Student: What is the starting design, and how does it sit on its target?

Tutor: It is a nanobody against Drosophila methylated-DNA--protein-cysteine methyltransferase. All structures and binding outcomes here are computed, and none is measured.

Student: The target sequence is: MWFTRNLSISINVLQNLPKSMHYGFIDSQFGRILLGVSAPGDDGNPGFIYLLYFVQKDDSTSIAKIGEHWPKVKLQEDDILIDKWRQKLFSEDKENHQIIEVAVHGTEFQVKVWKALTKVETGCTCSYAQLAEMVERPKAVRAVATTVGRNEVSILIPCHRIVSQNGQLKYGWGGQLKKQLLDFEANLG

The starting nanobody, numbered sequentially rather than by an antibody scheme, is: QVQLVESGGGSVQAGGSLRLSCAASGSVNRIVILGWFRQAPGKEREGVAALNEIVDTTYYADSVKGRFTVSLDNAKNTVYLQMNSLKPEDTALYYCAAGRMARRDLLLPSRYDYWGQGTQVTVSA

Predicted starting complex, target first:
């Protein structure tokens, strides 16, 4: 089970960090995922995705990582809500186009970099220098690379598609996983 | 696959105004840059105006600065070219273009992956 190809990512900019977050775990063909989302709205609106982490050691270590990046957030485990998100994200309906709302908190520069990442298509890769050109900061390659590494929403903001020109695969979740993801995406079709 | 359809061309007297529209459809979520180009008979296609959607910046050819304005309505997936103070030299076939990557010199045709069929603008003296 993996994310459907017909997802469109809409980035929403948070003025302030949220005071609460619902979370839960999803098992996938590439590993266990921690998903953090907004509380459900009164109107049944699914809300926003705040984070998507790969579980590296165990569930509790991954939950603790939320506190490092999302200070003072109240966490609520919510298996029912997360399963609704799983069904939307992993839909088998090839004809169903889904818009996924993602919420980010960062500087104007960081938001532009994350938006540019969503433009790198499945099966394609992009260098850090090319990404810097896309945001019209070609001299800021180091700052771009730092921003790519601070992405909280793996896969949906596709930082795994950014590669160095020397072919090294560095990834916050491991270079081996990045290679598996890129190989999988290259063979979709 | 992106389809681009221009409209709003026509004939106008010098000093007049026209607004061109370009409706985009298909796989539009990957588009980064949008541009307007023009080609007069016997001349090469030249860039007129461009927009980088990620950073909300616009670029114009020197010959149209201050007279033309490019804009984007994301809700309608439509890019516009407002053309004011038109001159006979602006007579050309106007093309809408879209690209998946931003690079320097967005007024170069080589930056763009998808093209419309064009709409004629004729400015009489």
């Amino acid at each position: 089970m993996w994310f459907t190809r017909n997802l469109s990512i809409s980035i929403n900019v948070l003025q302030n960090l949220p005071k609460s977050m619902h979370y839960g775990f999803i098992d996938s063909q590439f590993g266990r995922i921690l998903l953090g989302v907004s509380a459900p709205g009164d109107d049944g609106n699914p809300g926003f995705i705040y984070l998507l982490y790969f579980v590296q050691k165990d569930d509790s270590t991954s939950i603790a990582k939320i506190g490092e990046h999302w200070p003072k957030v109240k966490l609520q485990e919510d298996d029912i809500l997360i399963d609704k998100w799983r069904q939307k994200l992993f839909s088998e309906d090839k004809e169903n186009h889904q818009i996924i709302e993602v919420a980010v908190h960062g500087t104007e520069f960081q938001v532009k970099v994350w938006k540019a990442l969503t433009k790198v298509e499945t099966g394609c890769t992009c260098s850090y220098a090319q990404l810097a050109e896309m945001v019209e900061r070609p001299k800021a390659v180091r700052a771009v690379a730092t921003t790519v590494g601070r992405n909280e929403v793996s896969i949906l903001i596709p930082c795994h598609r950014i590669v160095s020109q020397n072919g090294q695969l560095k990834y916050g979740w491991g270079g081996q996983l990045k290679k598996q993801l890129l190989d999988f995406e290259a063979n979709l079709g | 696959q992106v389809q681009l359809v221009e409209s709003g061309g026509g004939s106008v007297q010098a000093g007049g105004s026209l607004r061109l529209s370009c409706a985009a459809s298909g796989s539009v979520n990957r588009i980064v840059i949008l541009g307007w180009f023009r080609q007069a008979p016997g001349k090469e296609r030249e860039g007129v105006a461009a927009l980088n959607e990620i950073v909300d910046t616009t670029y114009y050819a020197d010959s149209v600065k201050g007279r033309f304005t490019v804009s984007l309505d994301n809700a309608k997936n439509t890019v516009y070219l407002q053309m004011n103070s038109l001159k006979p030299e602006d007579t050309a076939l106007y093309y809408c273009a879209a690209g998946r990557m931003a690079r320097r010199d967005l007024l170069l045709p080589s930056r763009y992956d998808y093209w419309g069929q064009g709409t004629q603008v004729t400015v009489s003296a």

Which parts meet?

Tutor: The binder's CDR1 hydrogen-bonds through its backbone to target Lys119, which also forms a salt bridge with binder Glu53. CDR2 lies against helical target residues, including Lys112, Ala116 and Met134, and hydrogen-bonds to Glu136 in a loop. CDR3 covers Met134 and pairs its Arg100 with target Glu121.

Student: Every mutation is in the binder, then. What does Val32Leu do in CDR1?

Tutor: Predicted binding is greatly reduced. Val32 rests against target Lys119, whereas the leucine design has no reliable pose. The longer side chain may not fit there. The start remains the working design.

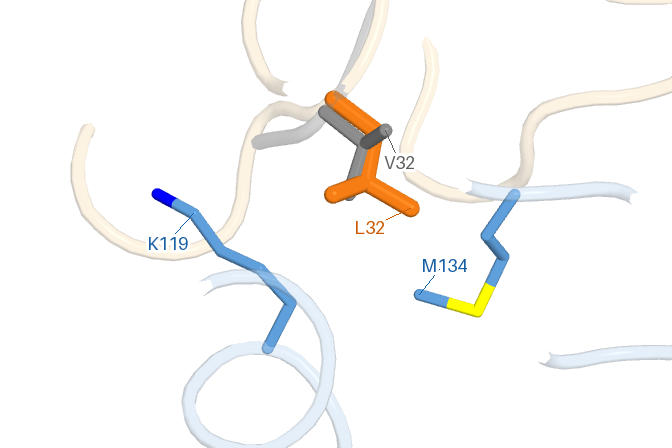
Val32Leu near target Lys119 and Met134, with the old side chain gray, the new one orange and target residues blue. The close-ups each come from a single predicted structure, whose polar contacts are dashed; some don't hold up in repeat predictions, and the text doesn't count them.

Student: What about Asn52Gly in CDR2?

Tutor: It is computed to be highly unfavorable, so Asn52 stays. The asparagine hydrogen-bonds to target Glu136 and the backbone of Met134. Glycine has no side chain to do this, which probably explains why the complex becomes uncertain.

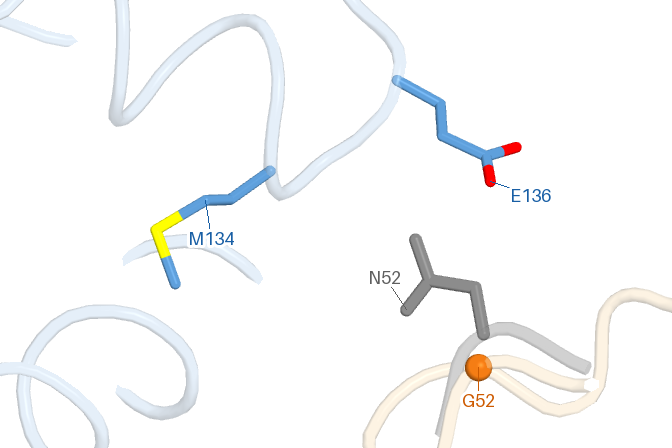
Asn52Gly, laid onto the earlier design's pose, with target Met134 and Glu136.

Student: And Asn29Gln + Leu106Tyr?

Tutor: Predicted binding is improved, and this becomes the working design. Gln29 keeps the backbone hydrogen bond to target Lys119. In CDR3, Leu106 only grazes target Glu136, while Tyr106 packs against it and adds a hydrogen bond. A hydroxyl suits a carboxylate, so tyrosine is a plausible cause, though neither mutation is tested alone.

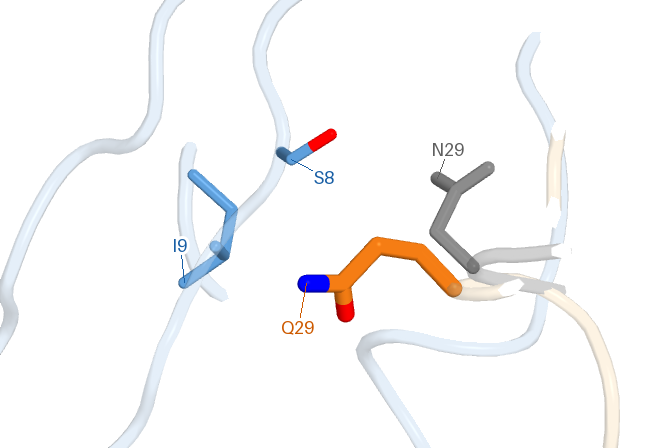
Asn29Gln with target Ser8 and Ile9.

Student: How does Ile54Leu + Asp56Thr fare in CDR2?

Tutor: It is far inferior by the score and is dropped. Ile54 nestles among target Lys112, Ala116, Lys119 and Met134, while Asp56 has no consistent partner. The variant has no dependable pose. Leucine's different branching may fit poorly, but the change at 56 could also matter.

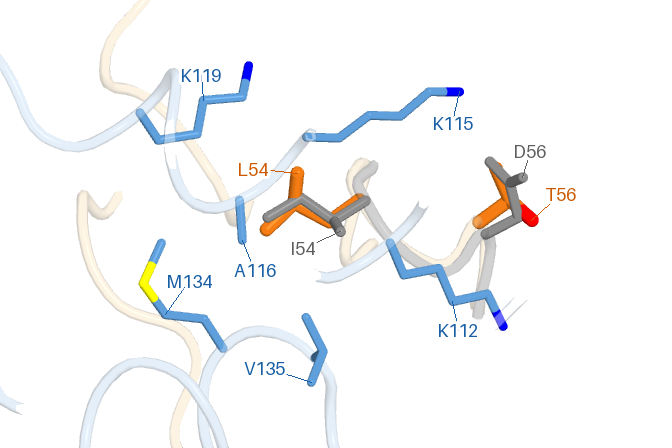
Ile54Leu + Asp56Thr with target residues including Lys112, Ala116, Lys119 and Met134.

Student: What happens with Ile54Thr + Arg100Tyr?

Tutor: The pair is predicted to diminish binding sharply, and the working design stands. Threonine brings a hydroxyl to a largely nonpolar contact, and tyrosine cannot replace Arg100's salt bridge to target Glu121. Either could account for the uncertain placement.

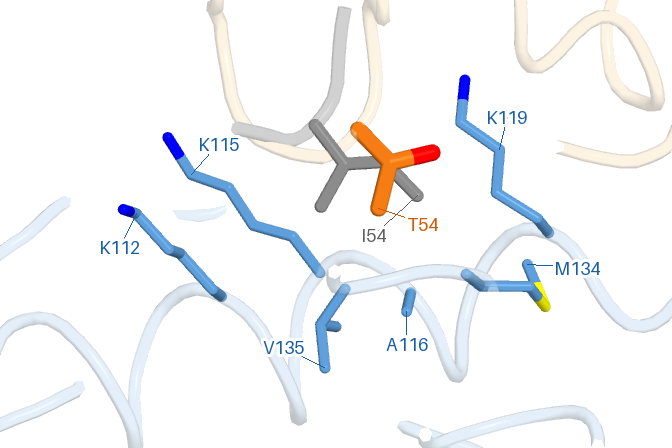
Ile54Thr with target residues including Ala116, Lys119 and Met134.

Student: And Thr57Pro + Arg103Met?

Tutor: Predicted binding is much weaker, so neither is kept. Thr57 hydrogen-bonds to target Glu136, whereas Arg103 merely brushes Glu133. No convincing pose emerges. Proline cannot donate a hydrogen bond and constrains the backbone, making it the likelier cause, though that is unproven.

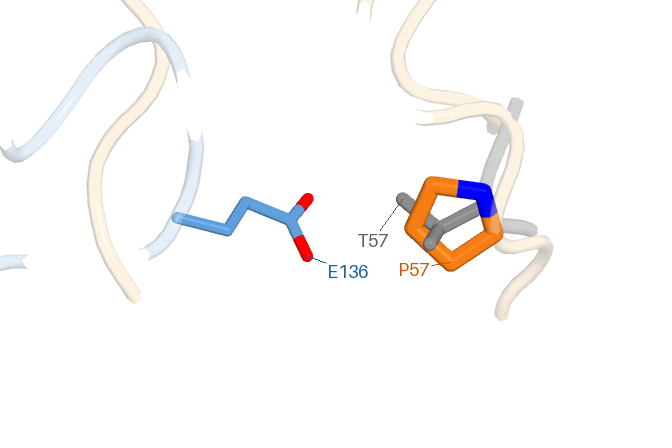
Thr57Pro with target Glu136.

Student: What about Ile54Val + Arg103Gly?

Tutor: Predicted binding is essentially unchanged, and the working design stays. Val54 retains target Ala116 and Lys119 but loses Lys112 and Met134. Gly103, like the arginine, scarcely meets target Glu133. Elsewhere, binder Arg100 loses its salt bridge to Glu121.

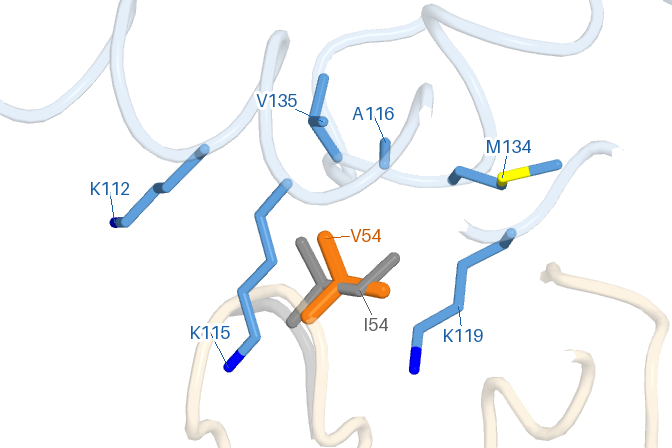
Ile54Val with target residues including Lys112, Ala116, Lys119 and Met134.

Student: How does Val32Asn do?

Tutor: It is computed to be very unfavorable and is discarded. Valine's packing against target Lys119 gives way to an unresolved placement. Taken with the leucine result, this suggests the spot prefers a side chain both compact and nonpolar.

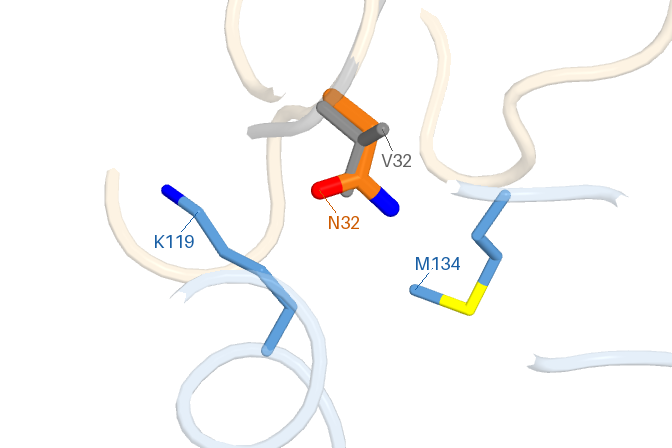
Val32Asn with target Lys119 and Met134.

Student: And Ile54Tyr + Tyr106Met?

Tutor: Predicted binding is heavily reduced, so both are left behind, and the pose is unreliable. An aromatic ring may crowd the space Ile54 fills beside target Ala116, while methionine gives up Tyr106's hydrogen bond to Glu136.

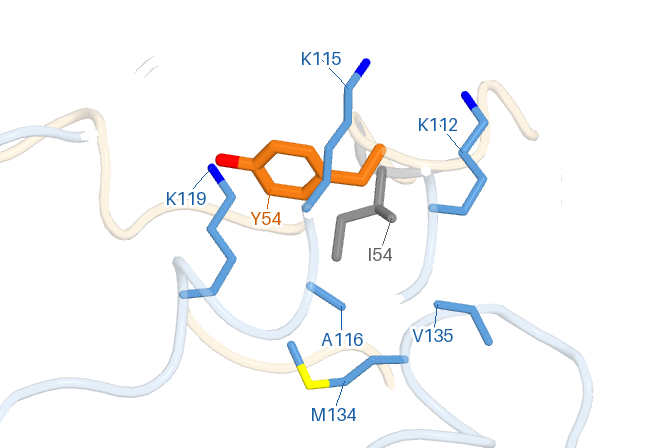
Ile54Tyr, laid onto the earlier design's pose, with target residues including Ala116, Lys119 and Met134.

Student: What does Ile54Val do by itself?

Tutor: It is predicted to boost binding and joins the working design. Val54 again touches just target Ala116 and Lys119, and binder Val32 now reaches Met134. Valine keeps isoleucine's nonpolar, beta-branched shape with less bulk, perhaps letting the loops settle closer. This also suggests that Arg103Gly cancels the benefit in the earlier pair.

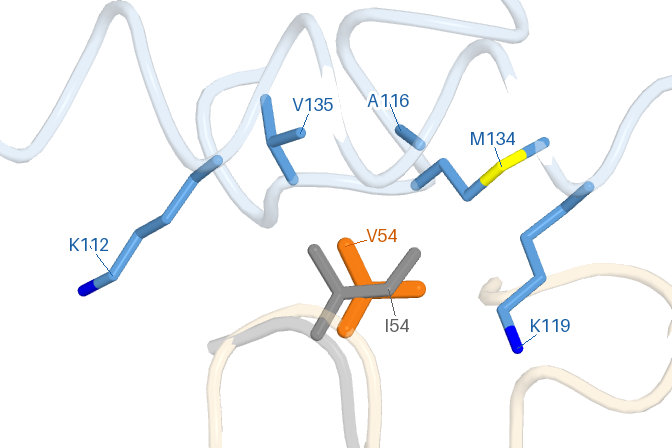
Ile54Val with target Lys112, Ala116, Lys119, Met134 and Val135.

Student: What about Val55Ile + Tyr106Ala?

Tutor: That design is far inferior by the score and is not adopted. Val55 fits against target Lys112, Val135 and Glu136, where extra bulk may clash, and alanine removes Tyr106's ring and hydrogen bond from Glu136. With no trustworthy pose, the effects cannot be separated.

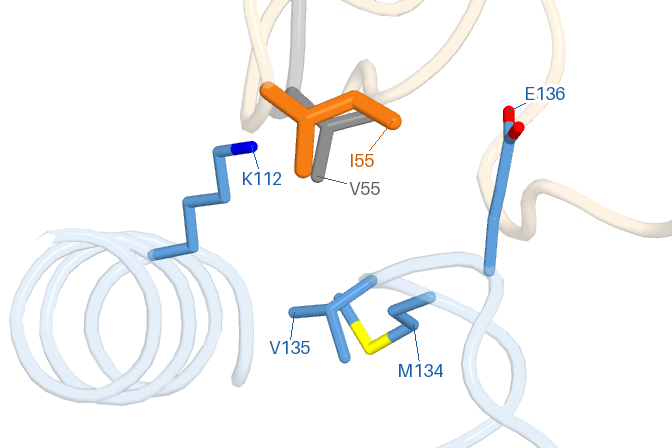
Val55Ile with target Lys112, Met134, Val135 and Glu136.

Student: And Arg30His + Thr57Asn?

Tutor: Predicted binding is much stronger, and both carry forward. In the working design Arg30 forms a salt bridge with target Glu121. His30 instead packs against Lys119 and Glu121 and hydrogen-bonds to the Lys119 backbone. Asn57 preserves the hydrogen bond to Glu136, while binder Val32 and Ala102 lose contact with Met134. A ring may suit position 30 better than a flexible charged chain, but either mutation could drive the gain.

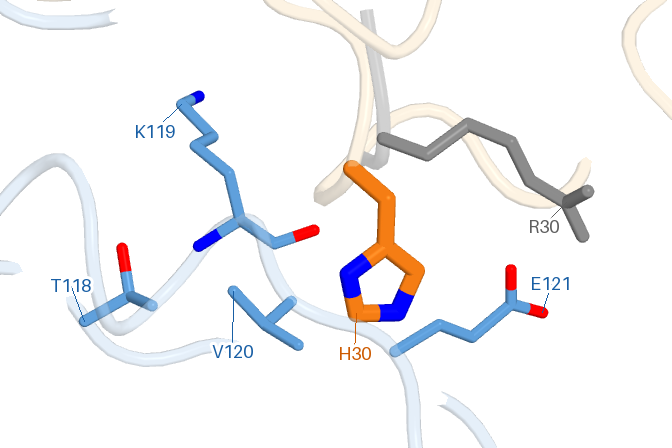
Arg30His with target Thr118, Lys119, Val120 and Glu121.

Student: How does Val54Met + Tyr106His fare?

Tutor: It is predicted to diminish binding greatly, so the working design holds. No credible pose remains. Methionine may be too long for valine's place against target Ala116 and Lys119, and histidine may not reach Glu136 as tyrosine does.

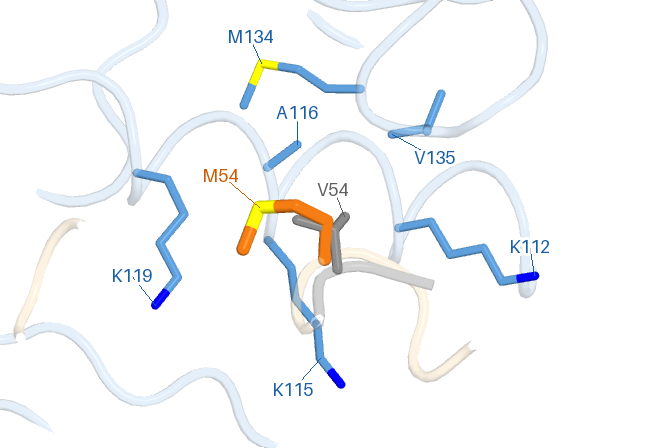
Val54Met with target residues including Ala116, Lys119 and Met134.

Student: What about His30Tyr + Arg103Lys?

Tutor: The pair is computed to be favorable and enters the working design. Tyr30 trades the hydrogen bond to the target's Lys119 backbone for one to Asn6, and extends its packing to Val120. Lys103 stays marginal to target Glu133, and binder Ala102 regains Met134. The larger ring plausibly helps, though it is not tested alone.

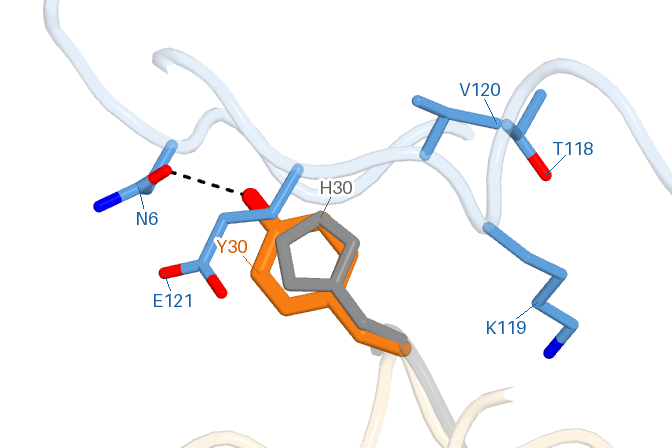
His30Tyr with target Asn6, Thr118, Lys119, Val120 and Glu121.

Student: And Arg100Leu + Tyr106Lys?

Tutor: Predicted binding is weaker, and neither is retained. Leu100 loses the salt bridge to target Glu121 and finds no steady partner. Lys106 still packs against Glu136, replacing tyrosine's hydrogen bond with a salt bridge. That new charge pair apparently does not make up for what is lost.

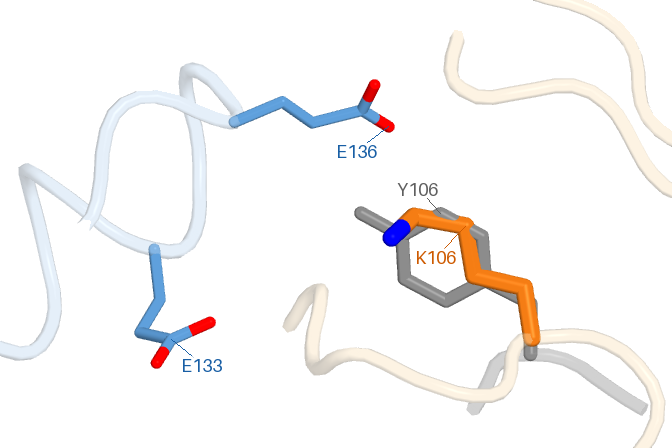
Tyr106Lys with target Glu133 and Glu136.

Student: Which design is best overall?

Tutor: The one carrying Asn29Gln + Arg30Tyr + Ile54Val + Thr57Asn + Arg103Lys + Leu106Tyr. Its modelled interface is confident, and its predicted binding is far stronger than at the start.

Its sequence is: QVQLVESGGGSVQAGGSLRLSCAASGSVQYIVILGWFRQAPGKEREGVAALNEVVDNTYYADSVKGRFTVSLDNAKNTVYLQMNSLKPEDTALYYCAAGRMAKRDYLLPSRYDYWGQGTQVTVSA

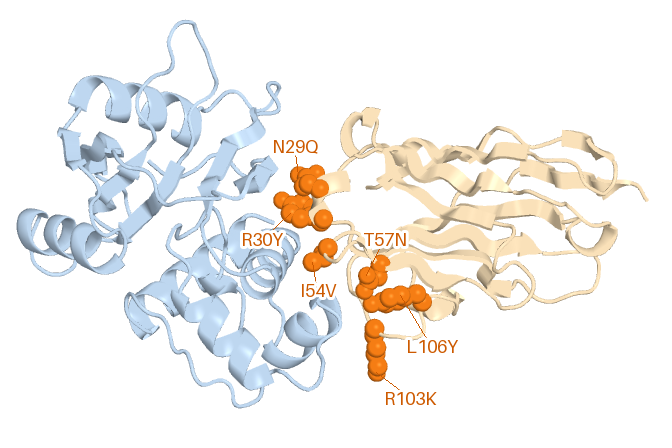
The whole final complex, with the target pale blue, the binder pale orange and side chains that differ from the start as orange spheres.

Student: So what does this target want from a binder?

Tutor: The predictions favor hydrogen-bond donors around target Glu136, supplied by binder Asn52, Asn57, Tyr59 and Tyr106. Target Lys119 takes CDR1 backbone hydrogen bonds and a negative charge from Glu53, while Glu121 pairs with positively charged Arg100. A hydrogen-bonding ring at binder position 30 suits the loop around Val120. Against the helices, the predictions favor compact valines at binder positions 32, 54 and 55, with Met101 and Ala102 covering target Met134.

They argue against longer or polar side chains at 32 and against glycine at 52. Less certainly, because the mutations come in pairs, they disfavor bulk or polarity at 54, bulk at 55, proline at 57, glycine at 103, and replacing Arg100 or Tyr106.